# Tuning a nanobody against a bacterial carboxymuconolactone decarboxylase-like protein

Target sequence, possibly one domain of a larger protein: MSTEHIASPRAAAAHFTPELTALIEDPLYSERVWDDTRLSPRDRSIATLAAIVALYRPDELRAQLRRAVGNGLTLPEISALITHTAFYGGFPAAISASVIAHEVLGPVS

Starting nanobody, numbered sequentially rather than by an antibody scheme: QVQLVESGGGLVQAGGSLRLSCAASGFELSEFNSYWYRQAPGKEREWVAAITPEDGKPEYADSVKGRFTISRDNAKNTVYLQMNSLKPEDTAVYYCYVVNDDNYWGQGTQVTVSA

This is the structural model for those sequences.
Amino acid sequence: MSTEHIASPRAAAAHFTPELTALIEDPLYSERVWDDTRLSPRDRSIATLAAIVALYRPDELRAQLRRAVGNGLTLPEISALITHTAFYGGFPAAISASVIAHEVLGPVS
Amino acid sequence: QVQLVESGGGLVQAGGSLRLSCAASGFELSEFNSYWYRQAPGKEREWVAAITPEDGKPEYADSVKGRFTISRDNAKNTVYLQMNSLKPEDTAVYYCYVVNDDNYWGQGTQVTVSA
């Protein structure tokens, strides 16, 4: 693979899985999932943060931390969530997520 | 029963100053972290400053460090945000925020910084 300018993963994915790319870029699809009342926006934010911390997706984490506060999670709850996630997703990812959470949301202690 | 009431917002020219106040009732601010957050149109609320309960140690978001100062007056049960060297990008509704058993948000006070 050439090392000069690698296309973004999302753009490159369109060549093999164009239907996946269309779903990712459809804002109405995302809204339909989040608007489904079987899980509250709060519960969806808990699930989202846990997945993003465990998979260590810092590109999404900042936005989803702010969304979680908007959906009613408290800063101590987010702290506990990150700590809990460490036992299932690994401590280094959780520690890195904690640094980002402090930058985005402020201190807890 | 718990209330947070912000005041002190307004219109100010770039480079100017404002002092925001958040008066609390129903609990003692000295027992909890107090925060200022802000929300610009079309954006999520973002953290601005925090002050700890015991020692009153301040922390600031990078975007305001050196320009804003958070303080608390325990006798008045009030937290303040002194905003200096204001920029148009500081335009937002400013919220006081405290966490004890639940989230407590004030109603917000508008700050508008004209170029």

The target site comprised a helix–loop–helix stretch from R66 to P76 and the C-terminal segment from H102 to S109. The nanobody's framework W47 covered target residues 103–107, while framework Y37 hydrogen-bonded to the backbone of target L105. CDR1 and CDR2 met the target's tail, and CDR3 lay along target G72 to P76.

All structures and binding effects here are computed estimates that only experiments could confirm. Each design was made from the incumbent, the best so far, initially the starting nanobody. Substitutions always refer to the binder.

## 1. A50Y, E59S and N103S

Compared with the incumbent, the binder carrying A50Y, E59S and N103S showed a large loss of predicted affinity. In CDR2, A50 and E59 had rested against target P107, with E59 also hydrogen-bonding to target H102. In CDR3, N103 had bonded to the backbone of target G72. Tyrosine may have crowded the proline, but the variant could not be placed reliably.

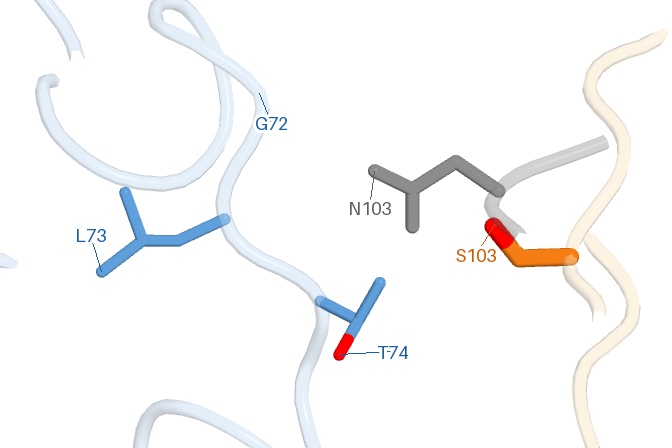
N103S overlaid on the earlier pose near target G72, L73 and T74, with the old side chain gray, the new one orange and target residues blue. Only one of the repeated predictions is pictured each time, with dashes for its possible hydrogen bonds; only those that persist from model to model count as bonds in the text.

## 2. Y97W and D102Q

The predicted outcome of Y97W and D102Q, both in CDR3, was a loss of binding. Y97 had leaned on target L75, whereas binder D102 only grazed target T74. The larger indole may have fitted poorly against the leucine, though no dependable pose emerged to show this.

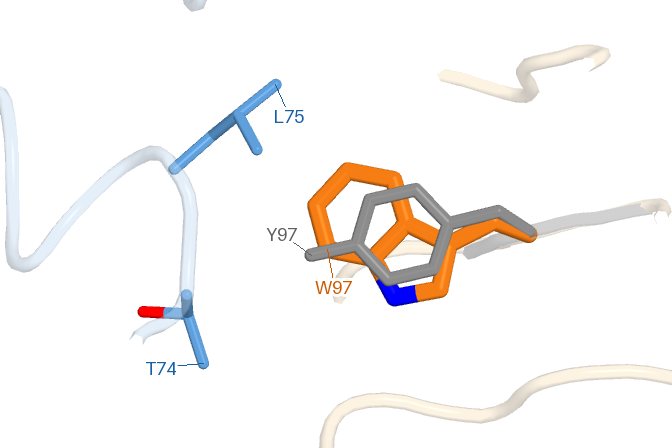
Y97W overlaid on the earlier pose near target T74 and L75.

## 3. Y35T, V99S and N103W

Modelled binding under Y35T, V99S and N103W was severely impaired. Y35 in CDR1 had contacted target L75 and bonded to the backbone of target P107, and V99 had covered target T74 and P76. Shrinking both plausibly cost hydrophobic contact, while tryptophan replaced the small amide that had reached target G72. The new arrangement remained uncertain.

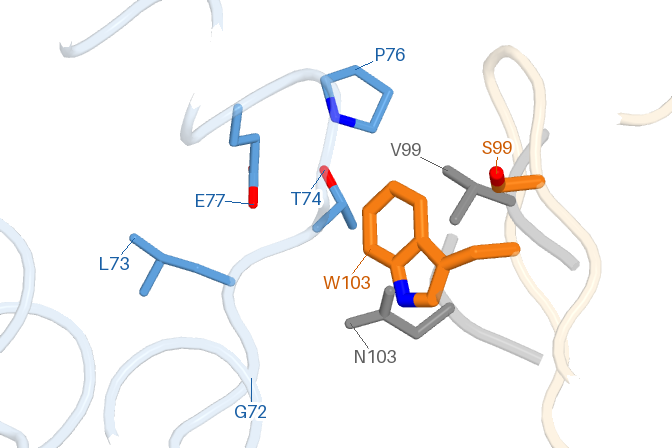
N103W and V99S overlaid on the earlier pose near target G72, L73, T74, P76 and E77.

## 4. E59I and Y97F

What E59I and Y97F did was sharply reduce predicted binding. Isoleucine could not make glutamate's hydrogen bond to target H102, and phenylalanine kept the ring that had met target L75 but lacked its hydroxyl. Without a trustworthy pose, neither could be singled out.

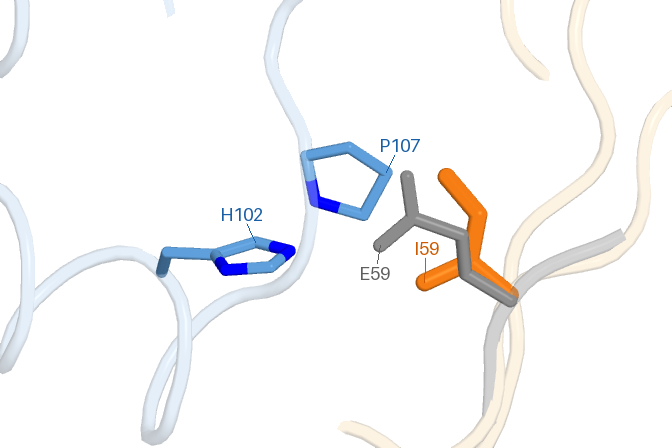
E59I overlaid on the earlier pose near target H102 and P107.

## 5. N33L, E59T and N103T

After N33L, E59T and N103T, the provisional verdict was much weaker computed binding. The original side chains had hydrogen-bonded to the backbone of target V108, to target H102 and to the backbone of target G72, respectively. Losing these together may have been too costly, but the variant's placement was unresolved.

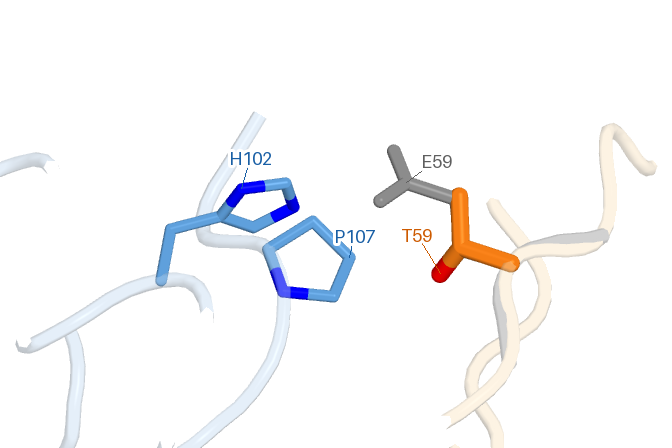
E59T overlaid on the earlier pose near target H102 and P107.

## 6. N33T, V99T and D101K

Relative to the incumbent, the binder with N33T, V99T and D101K gained predicted affinity. T33 gave up the bond to target V108 and just brushed target S109. T99 made lighter contact than valine around target T74 to P76, and K101 newly grazed target T74. Framework W105 lost contact with target V69.

These contacts did not explain the gain, although replacing an acid with a base may have suited the acidic target. All three substitutions passed into the new incumbent.

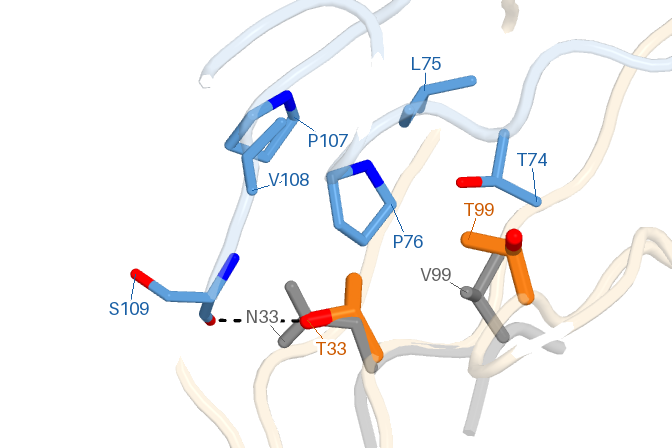
V99T and N33T with target T74 to P76 and P107 to S109.

## 7. Y35F and T99N

Y35F and T99N resulted in a predicted loss of binding. The nanobody adopted a different pose, with F35 against target L105 instead of target L75 and P107. N99 contacted target L75 and bonded to the backbone of target L105. Phenylalanine lacked the hydroxyl that had bonded to the backbone of target P107, so the original pose may have lost an anchor.

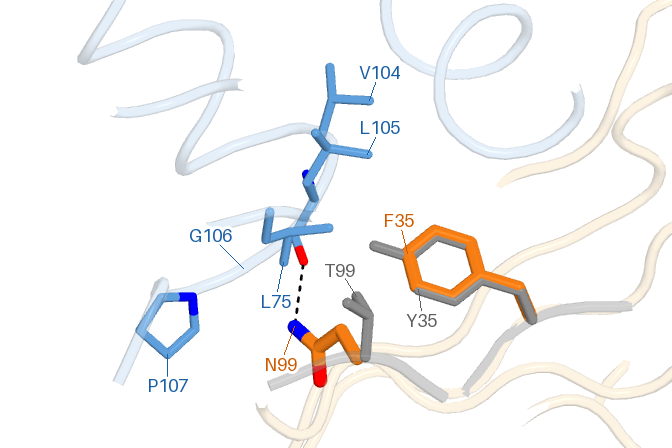
Y35F and T99N near target L75 and V104 to P107, with the old binder overlaid on the new pose.

## 8. T33Y and E59L

With T33Y and E59L, predicted binding was badly impaired. A large ring replaced the threonine that had skimmed target S109, and leucine removed the polar partner of target H102. Crowding along the tail was possible, but no reliable complex was obtained.

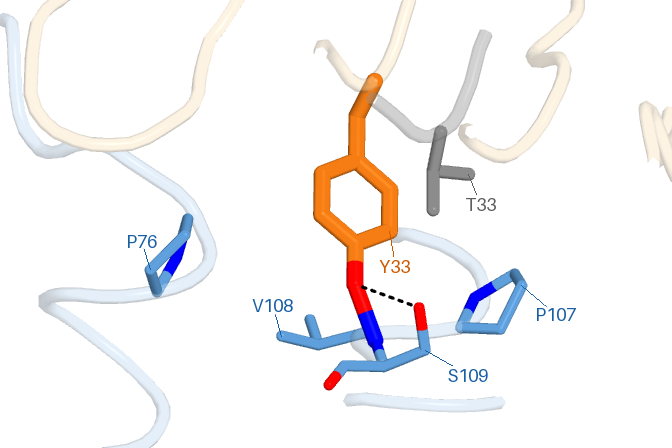
T33Y with target P76, P107, V108 and S109.

## 9. Y35W and P53N

In essence, Y35W and P53N greatly reduced modelled binding. The pose changed, moving position 35 from target L75 and P107 to target R66, V69, V104 and L105. In CDR2, N53 lost proline's faint contact with target S109. Tryptophan found hydrophobic neighbors, but perhaps could not reproduce tyrosine's fit and backbone bond.

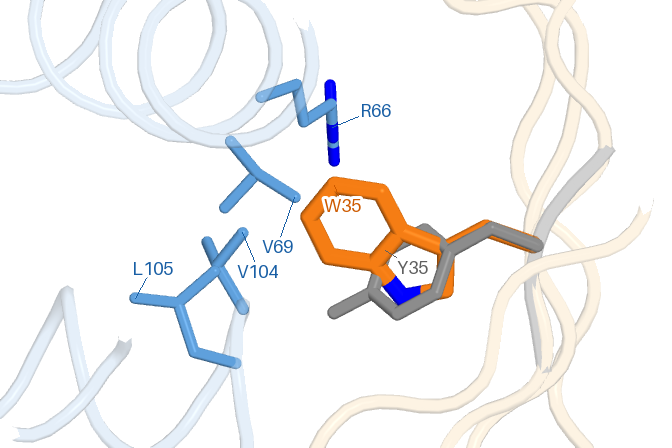
Y35W near target R66, V69, V104 and L105, with the old binder overlaid on the new pose.

## 10. T52S and E59S

Predicted binding after T52S and E59S was, tentatively, unchanged. S52 in CDR2 picked up a glancing contact with target S109. S59 lost the bond to target H102 and scarcely reached target P107. That bond therefore appeared dispensable here, suggesting that the other substitutions had contributed to the loss in design 1. The incumbent stayed.

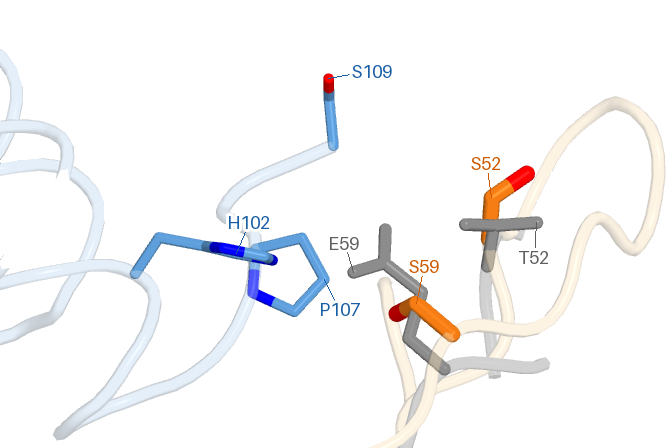
E59S and T52S with target H102, P107 and S109.

## 11. T33D and N103E

Against the incumbent, the binder bearing T33D and N103E lost predicted affinity. D33 hydrogen-bonded to both the backbone and side chain of target S109, and Y97 gained a bond to the backbone of target L75. Binder E103 still contacted target T74 but lost asparagine's bond to the target backbone, by then at L73.

Unlike an amide, a carboxylate cannot donate a hydrogen bond to a carbonyl. That, or the added negative charge, may have outweighed the new bonds.

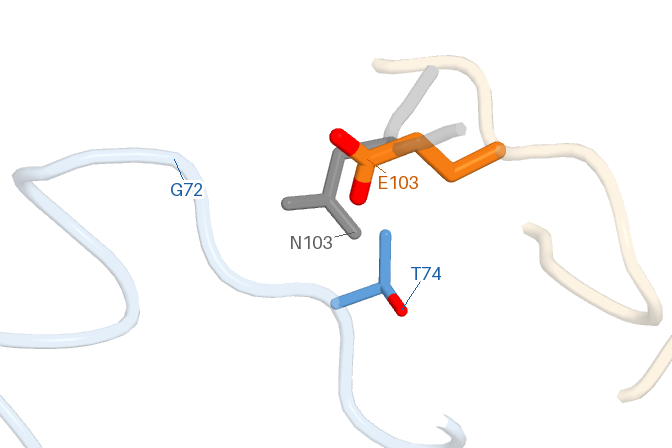
N103E near target G72 and T74, with the old binder overlaid on the new pose.

## 12. P53H and E59I

The computed outcome of P53H and E59I was a large loss of binding, with no credible pose. P53 had lightly touched target S109, and E59 had engaged target H102 and P107. Since serine had been tolerated at position 59, isoleucine's branched, nonpolar shape seemed a likelier problem than the missing bond alone, though histidine could also have contributed.

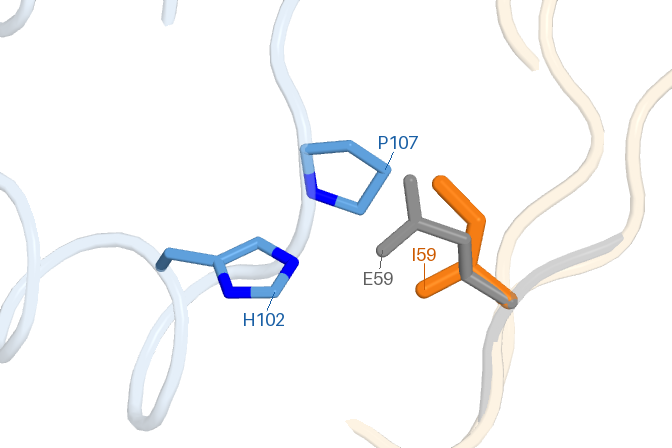
E59I overlaid on the earlier pose near target H102 and P107.

## 13. S34N and T52H

Under S34N and T52H, predicted binding improved. T52 had made no lasting target contact, but H52 lay against target P107 and bonded to the backbone of target S109. An imidazole offers both a flat face for proline and polar nitrogens for the backbone, making it a plausible contributor.

Position 34 in CDR1 stayed clear of the target, and the backbone of binder N100 gained a bond to target T74. Both substitutions joined the incumbent.

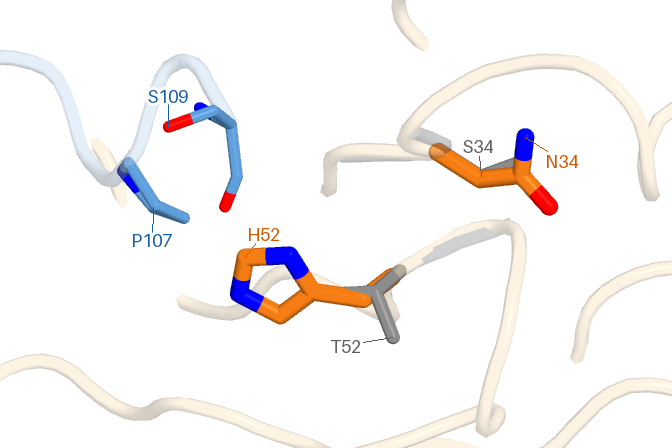
T52H and S34N near target P107 and S109, with the old binder overlaid on the new pose.

## 14. Y97E and N100G

The effect of Y97E and N100G was a steep drop in modelled binding. Glutamate put a charge where a ring had met hydrophobic target L75. Glycine could in principle keep the backbone bond from position 100 to target T74, but may have loosened CDR3. The pose was too uncertain to check either idea.

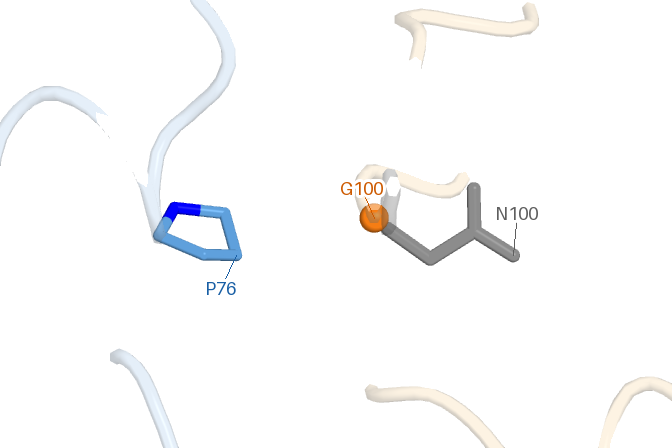
N100G with target P76.

## 15. E31T and P53K

Following E31T and P53K, computed binding was tentatively improved. K53 reached target S109, where proline no longer had a steady contact, while position 31 in CDR1 remained off the interface. N103 regained its bond to the backbone of target G72, although T99 lost target P76 and N100 lost its bond to target T74.

Both substitutions made the binder more positive, which may have suited the acidic target and its chain end. Both were carried forward.

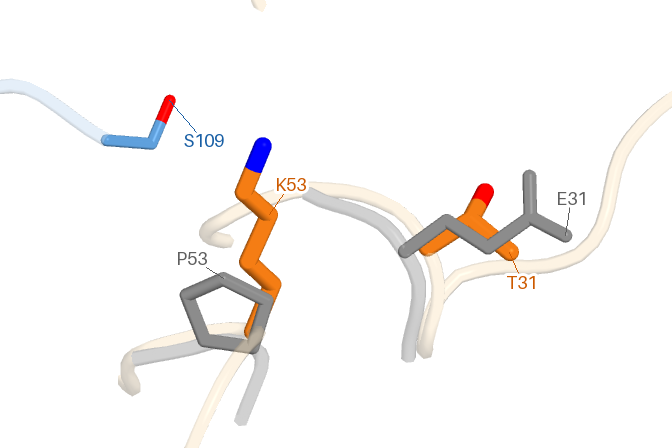
P53K and E31T with target S109.

## 16. T33V and Y97A

Compared with the incumbent, the binder carrying T33V and Y97A showed lower predicted affinity. V33 sat more firmly against target S109, but A97 no longer reached target L75. N100 recovered its backbone bond to target T74, while N103 lost its bond to target G72. Uncovering the leucine was a plausible cost, and the incumbent stood.

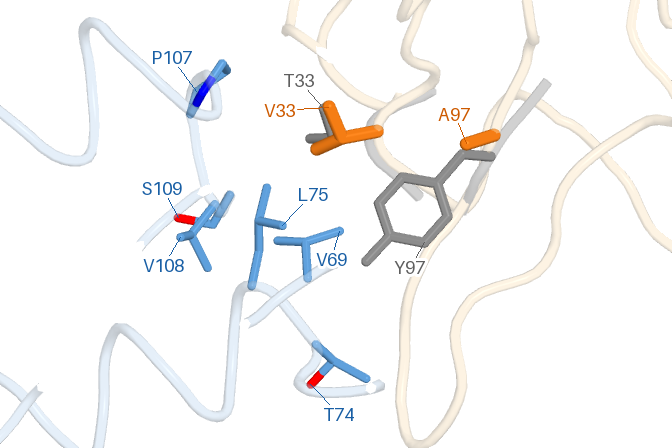
T33V and Y97A with target V69, T74, L75 and P107 to S109.

## What the predictions favored

The best sequence was design 15: QVQLVESGGGLVQAGGSLRLSCAASGFELSTFTNYWYRQAPGKEREWVAAIHKEDGKPEYADSVKGRFTISRDNAKNTVYLQMNSLKPEDTAVYYCYVTNKDNYWGQGTQVTVSA

It combined E31T, N33T, S34N, T52H, P53K, V99T and D101K. Its predicted binding was far better than the starting nanobody's, with moderate confidence in the interface.

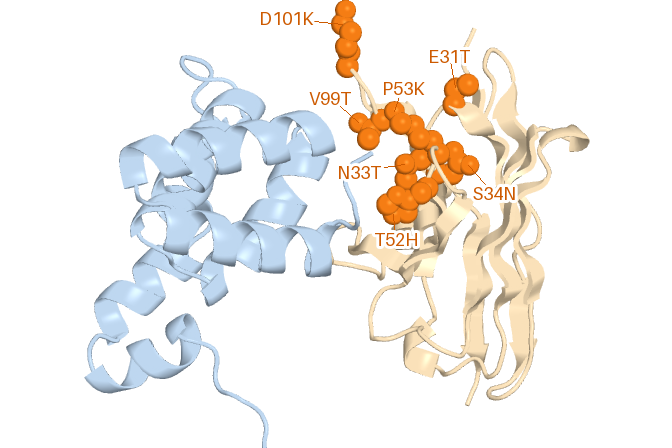
The whole final complex, with the target pale blue, the binder pale orange and side chains that differ from the start as orange spheres.

No substitution was tested alone, so these preferences remained inferences. The predictions favored keeping binder Y35 and Y97 against target L75, with Y35 also bonding to the backbone of target P107, and the N103 amide facing the backbone of target G72 and L73. Framework residues, never varied, completed the interface: Y37 and W47 along the target's C-terminal segment, E44 beside target R66 and R67, and W105 against target V69.

Around target P107 and S109, the favored arrangement was a small A50, a histidine ring at 52, lysine at 53 and glutamate, or possibly serine, at 59. Threonine at 33 and 99 and a more positive overall charge accompanied the gains. The predictions argued against replacing either tyrosine at 35 or 97, losing the amide at 103, adding acids at the interface, or putting branched side chains at 59.